Shaping a minibinder to an SGNH/GDSL hydrolase

How can a helix grip a surface made mostly of loops, where exposed backbone and small polar groups lie among charges and a few nonpolar side chains? That is the problem at this site on an SGNH/GDSL hydrolase family protein from Micrococcaceae. All structures and outcomes here are computed, and none has been tested in the laboratory.

Target: MVVIGDSLSTGLGTSPKDAWPNLIDNDPLEGAEPLSVHNVAQNGSGYLSVGSHKSTFGSQVQQGVDQDTDLVVFFGSENDRGYAPEKLTNAMTDAYAAAKEKAPHAAMLVVGPPAYSHQPEARRLSVRDAVQDAAEAAGAKFVDPIAQGWIVDDVENLVGPDGVHPSLSGQYDLKAKMETLIANVLPQ

Starting binder: SRLKAMIETVAAEYARATAVVGRLKREGAPEEDLRRAIRILHGVFDELQEIKEERERAVARGEIPP

Here is the predicted structure of the unmutated complex.
Amino acid sequence: MVVIGDSLSTGLGTSPKDAWPNLIDNDPLEGAEPLSVHNVAQNGSGYLSVGSHKSTFGSQVQQGVDQDTDLVVFFGSENDRGYAPEKLTNAMTDAYAAAKEKAPHAAMLVVGPPAYSHQPEARRLSVRDAVQDAAEAAGAKFVDPIAQGWIVDDVENLVGPDGVHPSLSGQYDLKAKMETLIANVLPQ
Amino acid sequence: SRLKAMIETVAAEYARATAVVGRLKREGAPEEDLRRAIRILHGVFDELQEIKEERERAVARGEIPP
């Protein structure tokens, strides 16, 4: 599995070992098929947002995805707030096409950004809508953390002291949710 | 060791950057100010992990104790 993402996947707020992809790698569910995890997520990155190491989700695909990849997971990104929806959709389409080209056998799981209130800002919803449209157009599985109410009803427990990034409990919550999604997209 | 002392210094910077972001978030600060504070937090976190990784490599090479 290759994880494409932002600071929600790097362990920012805790540590890299506590990042939800690394928790899946180091503490897999009992009885689950072995799953090698390659976490290429970078702080501040998005489909258009340039993060650490000049990283975008497109460049993370180039770095991490190869022909032996069985699953590509995209998670995010709120960092793309404020960009034009057409430009976001184009970057998303390009990232998904590149992942398909590099790993034609991989399943693709596209997870939108979460929200931290029941009234998320319009720019966050615009990013979610663009992710959904591009993922569905690419034939990828789309999951909507906003619609599913991820984090929002338990912010005191799941968000760390910066009010922005997951706590340790938040990392374990993401791990559990992602393990369920991964089980639904991988062959049994 | 030098790397261990650097880790302690940057870990303190990380804790301060975390507190700044938390304060700005609670106060409802302008988005521009919050994003700037988060970029600082990202940079300090990245620096901290780079130094930790360098220490781990030096330990693995037998150059310093665990």

The binder has 66 residues and meets the target with two helices. Each candidate carries one mutation and is compared with the working design, the best so far, which changes only where stated.

Problem: What does F45M, in the binder's second helix, do?

Solution: Computed binding goes down sharply. Phe45 rests against the target's Gly11, Leu12 and Pro16. Met45 keeps only Leu12 of these and meets Asp162 and His165, with the binder in a different pose. A flat ring may seat the helix better than a flexible chain does.

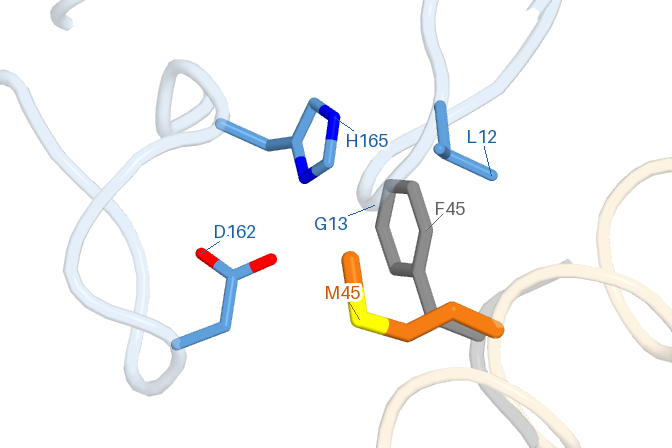
F45M near target Leu12, Gly13, Asp162 and His165, with the old binder laid onto the new pose (old side chain gray, new orange, target blue). Each close-up shows one of several predicted models, with close polar atoms joined by dashes; the text counts only contacts that most of the models share.

Problem: How does D46G, one position along, fare?

Solution: It is predicted to be very harmful. Asp46 hydrogen-bonds to the target's Asn43 and Ser52, whereas the glycine candidate cannot be placed reliably. Glycine removes the bonding group and tends to loosen helices, and either could contribute.

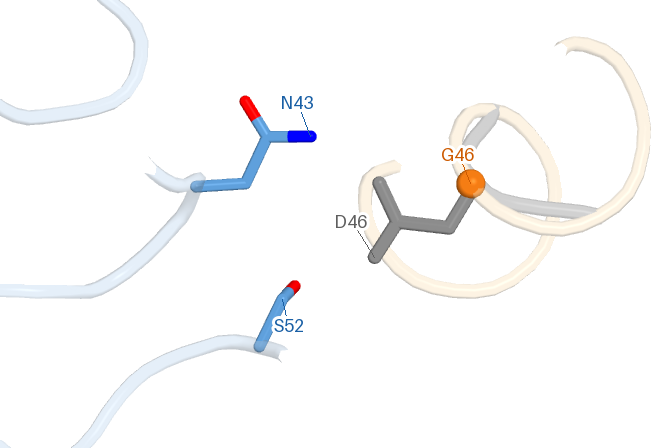
D46G laid onto the earlier pose, with target Asn43 and Ser52.

Problem: What comes of R35K, which keeps a positive charge in the second helix?

Solution: Predicted binding is about the same. Arg35 lies near the target's positive Arg81 and Arg123, and Lys35 remains near Arg123, so some repulsion probably persists. The binder's Tyr14 gains a hydrogen bond to target Thr14's backbone and Phe45 reaches target Thr10, while His42 loses touch with target Leu12.

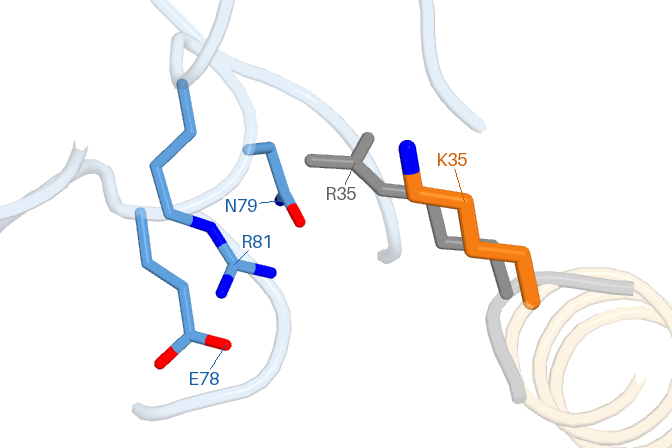
R35K with target Glu78, Asn79 and Arg81.

Problem: What follows from K25L, in the first helix?

Solution: Predicted binding is much weaker. Lysine and leucine both lie against the target's Gly163, and the binder's Arg35 is no longer close to target Arg81. Neither observation explains the loss.

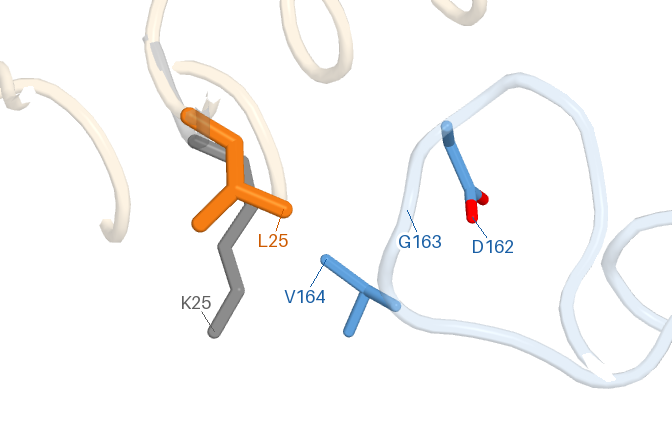
K25L with target Asp162, Gly163 and Val164.

Problem: What is the effect of E32D, which shortens an acid in the second helix?

Solution: It is predicted to be helpful, and the candidate becomes the working design. Neither Glu32 nor Asp32 touches the target consistently, but the binder's Arg35 gains a hydrogen bond to target Asn79's backbone. The benefit may be indirect, through the positioning of this neighbor.

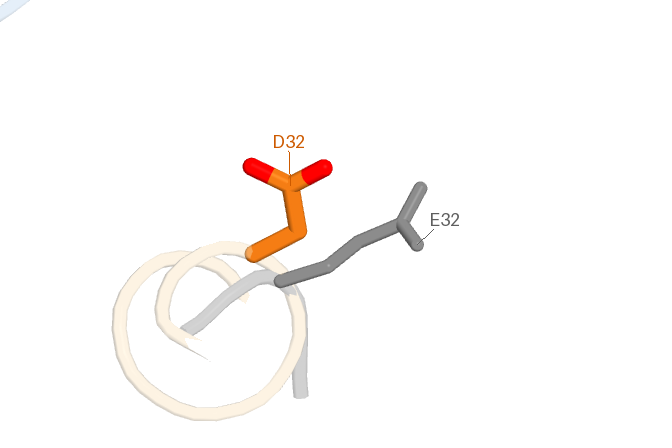
E32D, with no target residue close enough to draw.

Problem: What happens with D46W, a bulky ring in place of an acid?

Solution: Computed binding falls steeply. Asp46 bonds to the target's Asn43 and Ser52, but with tryptophan no dependable pose emerges. Since both glycine and tryptophan do badly, the aspartate's polar bonds probably matter more than simply filling the space.

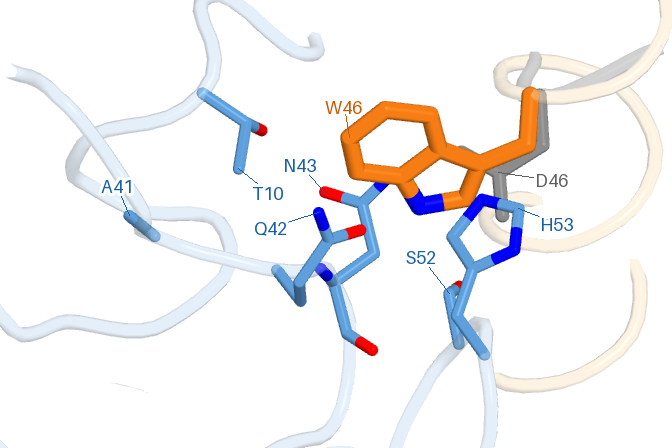
D46W laid onto the earlier pose, with target residues including Asn43 and Ser52.

Problem: How does the larger aromatic ring of F45W fare?

Solution: Predicted binding is stronger, and F45W joins E32D in the working design. Trp45 keeps phenylalanine's contacts with the target's Gly11, Leu12 and Pro16 and adds Thr10 and Ser15. Taken with the methionine result, this suggests that the loop suits a broad, rigid face.

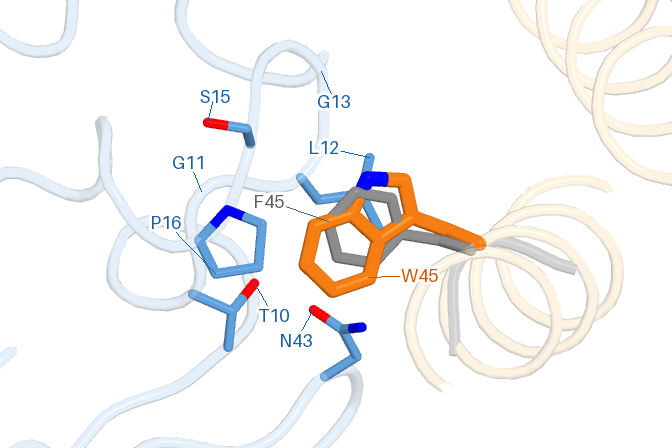
F45W with target Thr10 through Pro16 and Asn43.

Problem: What does I40T, a polar substitution in the second helix, change?

Solution: It is predicted to be harmless, though no gain. Neither Ile40 nor Thr40 makes lasting contact with the target, which probably explains the tolerance.

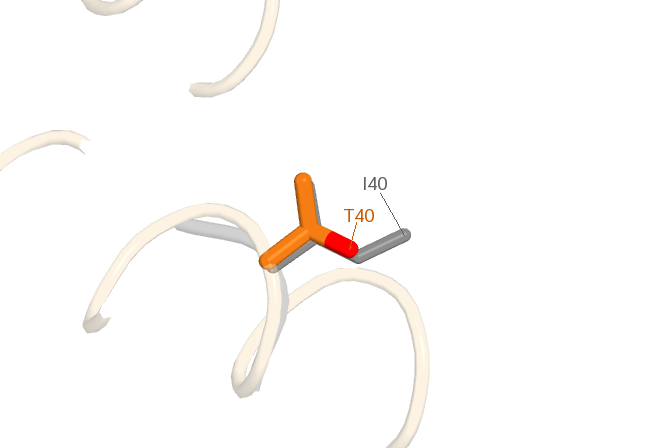
I40T, with no target residue near enough to show.

Problem: What results when R35M removes a positive charge?

Solution: Computed binding hardly moves. Arg35 bonds to the backbone of target Asn79 and Arg81 while sitting near the like charges of Arg81 and Arg123. Met35 simply leans on Arg81. The binder's Asp32 gains a salt bridge to target Arg123 and His42 a bond to target Gly44's backbone, but Glu31 nears the target's negative Glu121. These gains and losses may cancel.

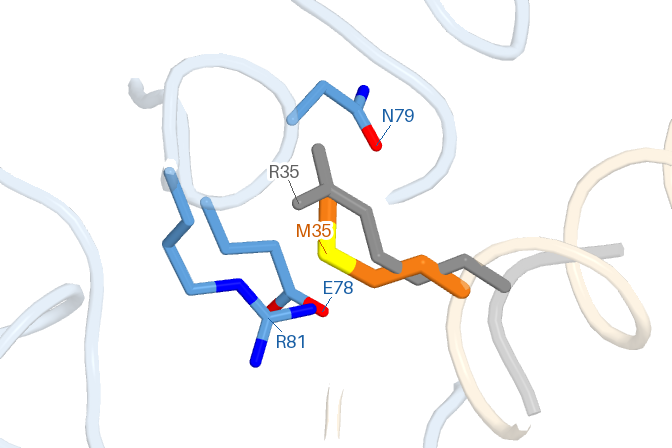
R35M with target Glu78, Asn79 and Arg81.

Problem: What does shortening another second-helix acid, through E31D, do?

Solution: Predicted binding holds steady. Glu31 forms a salt bridge with the target's Arg123, and Asp31 forms one with Arg81 instead. The two arginines seem to offer comparable partners.

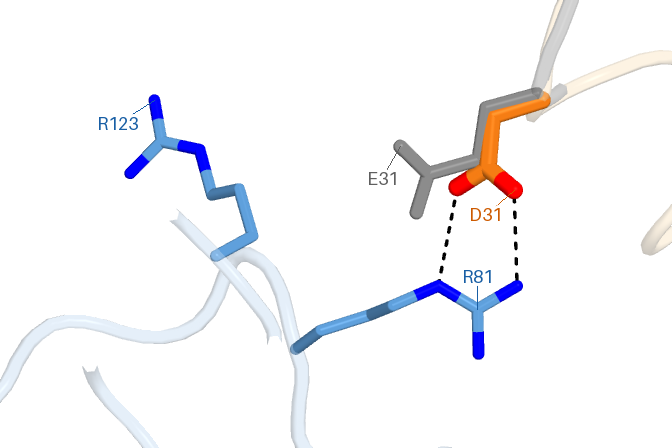
E31D with target Arg81 and Arg123.

Problem: How does H42E, in the middle of the second helix, turn out?

Solution: The mutation is predicted to be harmless. His42 touches the target's Ser7, Leu12 and Asn43 and hydrogen-bonds to His165. Glu42 keeps Leu12 and Asn43 and bonds to Gly44's backbone, while the binder's Arg39 gains bonds to target Ser49 and the backbone of Val50. The new bonds may make up for what is lost.

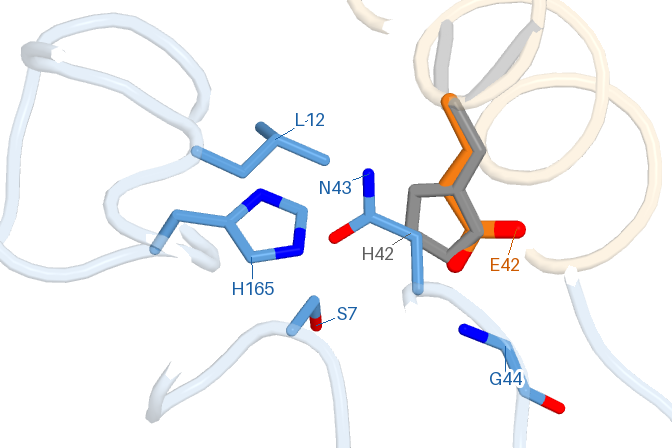
H42E with target Ser7, Leu12, Asn43, Gly44 and His165.

Problem: What follows when L41E puts an acid into the second helix?

Solution: Computed binding goes down. Leu41 nestles against the target's Leu12 and Asp162. Glu41 loses that packing and brings its negative charge near Asp162, where repulsion probably adds to the cost.

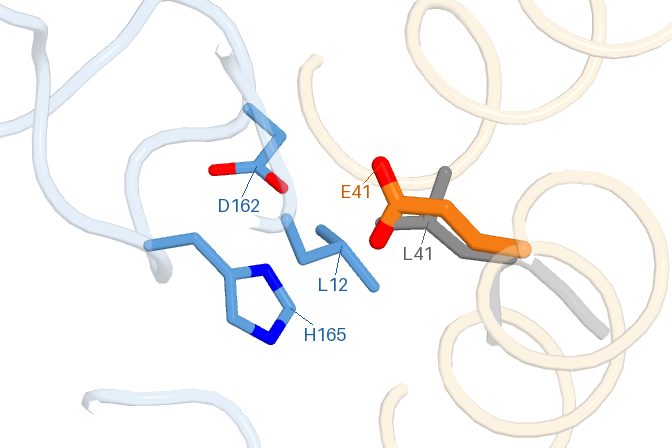
L41E with target Leu12, Asp162 and His165.

Problem: What comes of E31W, an aromatic ring in place of a charge?

Solution: There is little change in predicted binding. Glu31's salt bridge to target Arg123 disappears, but Trp31 lies against Arg81 and bonds to its backbone. The binder's Arg35 loses both its bond to Arg81 and its closeness to that charge, while Arg39 bonds to target Ser49 and Val50's backbone. The salt bridge thus appears replaceable.

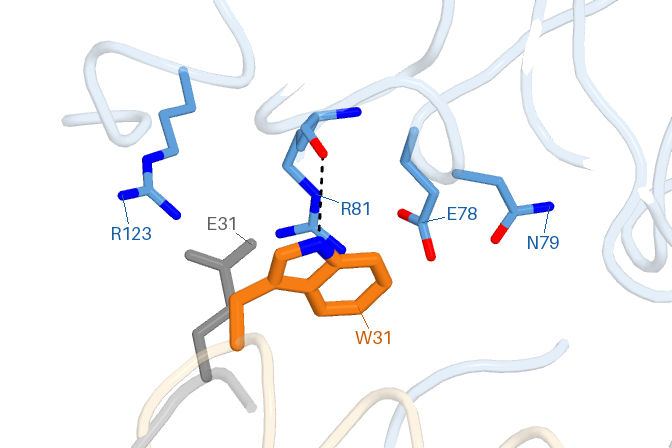
E31W with target Glu78, Asn79, Arg81 and Arg123.

Problem: How does the polar ring of L41H compare with leucine?

Solution: It is predicted to be harmful. His41 still touches the target's Asp162 but gives up leucine's contact with Leu12, which may be a valuable nonpolar pairing.

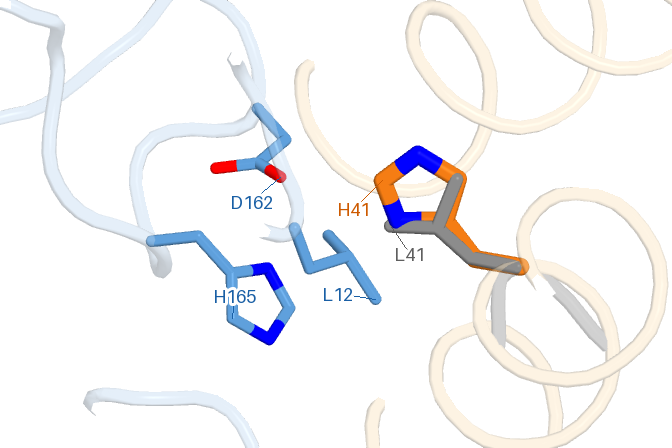
L41H with target Leu12, Asp162 and His165.

Problem: What does L41Y, a larger ring with a hydroxyl, do?

Solution: Predicted binding is weaker. Tyr41 retains leucine's contacts with the target's Leu12 and Asp162, reaches His165 and hydrogen-bonds to Asp162. Keeping Leu12 is therefore not enough, and the ring's shape may fit poorly despite the added contacts.

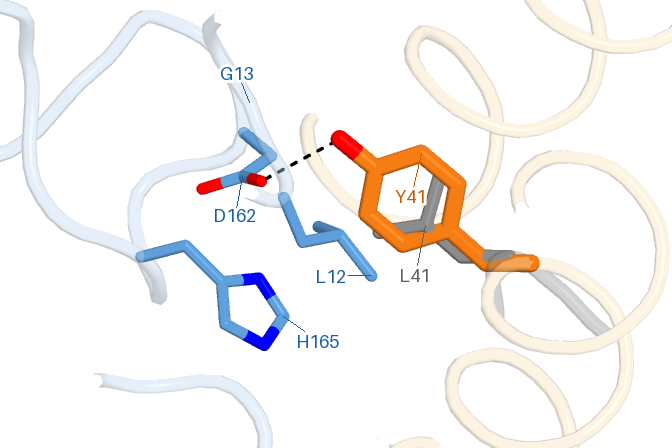
L41Y with target Leu12, Gly13, Asp162 and His165.

Problem: And L41F, the same ring without the hydroxyl?

Solution: Computed binding drops a long way. Phe41 meets the target's Leu12 and Asp162, as leucine does, plus His165, but lacks tyrosine's hydrogen bond, which might have softened a poor fit. All four replacements suggest that this spot prefers leucine's compact, branched, nonpolar shape.

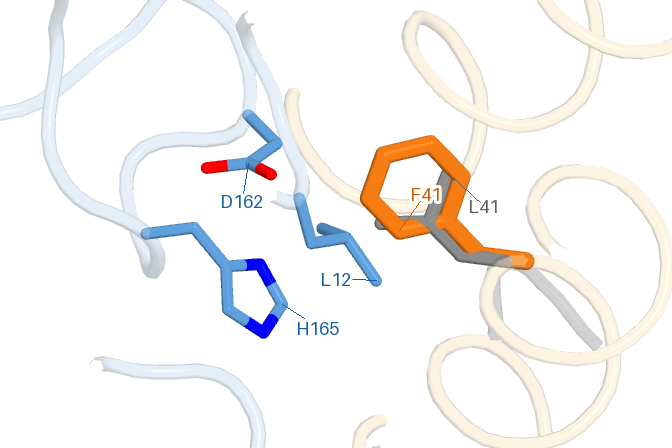
L41F with target Leu12, Asp162 and His165.

Problem: What is the effect of H42R, a longer, positive side chain?

Solution: It is predicted to be severely harmful. His42 sits among the target's Ser7, Leu12, Asn43 and His165, but the arginine candidate has no trustworthy placement. Because glutamate is tolerated, arginine's length or charge may be the obstacle, though there are no contacts to confirm it.

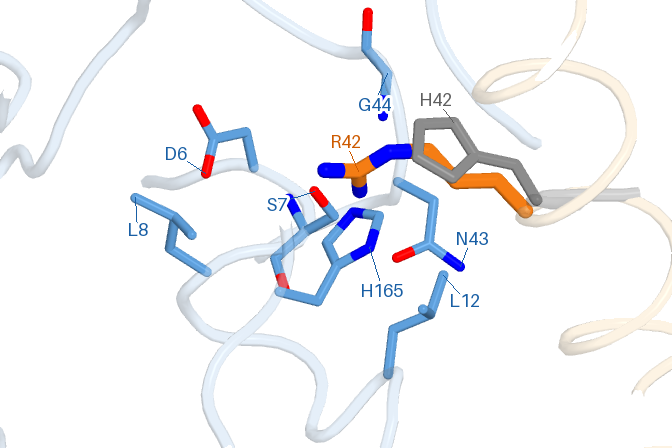
H42R laid onto the earlier pose, with target residues including Ser7, Leu12, Asn43 and His165.

The best design overall is E32D/F45W, with a confidently modelled interface and much stronger predicted binding than the start.

Final binder: SRLKAMIETVAAEYARATAVVGRLKREGAPEDDLRRAIRILHGVWDELQEIKEERERAVARGEIPP

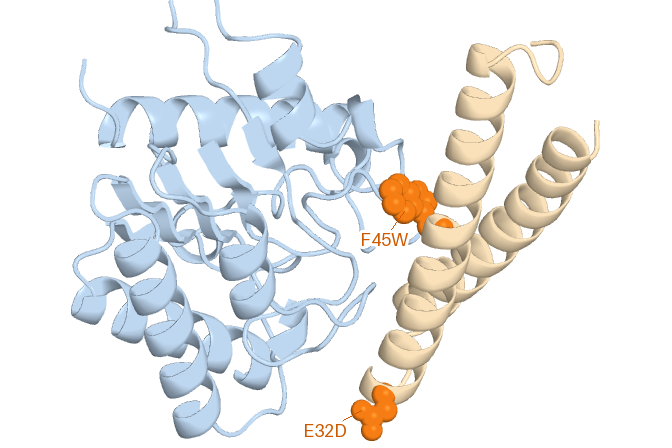
The final complex, target pale blue and binder pale orange, with the mutated side chains as orange spheres.

The predictions favor an interface carried by the binder's second helix: a broad aromatic, tryptophan, at 45 over the target's loop from Thr10 to Pro16, leucine at 41 against target Leu12 and Asp162, and aspartate at 46 bonding to target Asn43 and Ser52. Position 42 accepts histidine or glutamate. They also favor aspartate at 32 and lysine at 25, for less certain reasons, while 31, 35 and 40 tolerate the changes tried. The binder's Tyr14, Thr18, Val21, Ile38 and Gln49 also touch the target but remain untested.

For predicted binding, the things to avoid are methionine at 45, an acid or a ring at 41, glycine or tryptophan at 46, arginine at 42 and leucine at 25.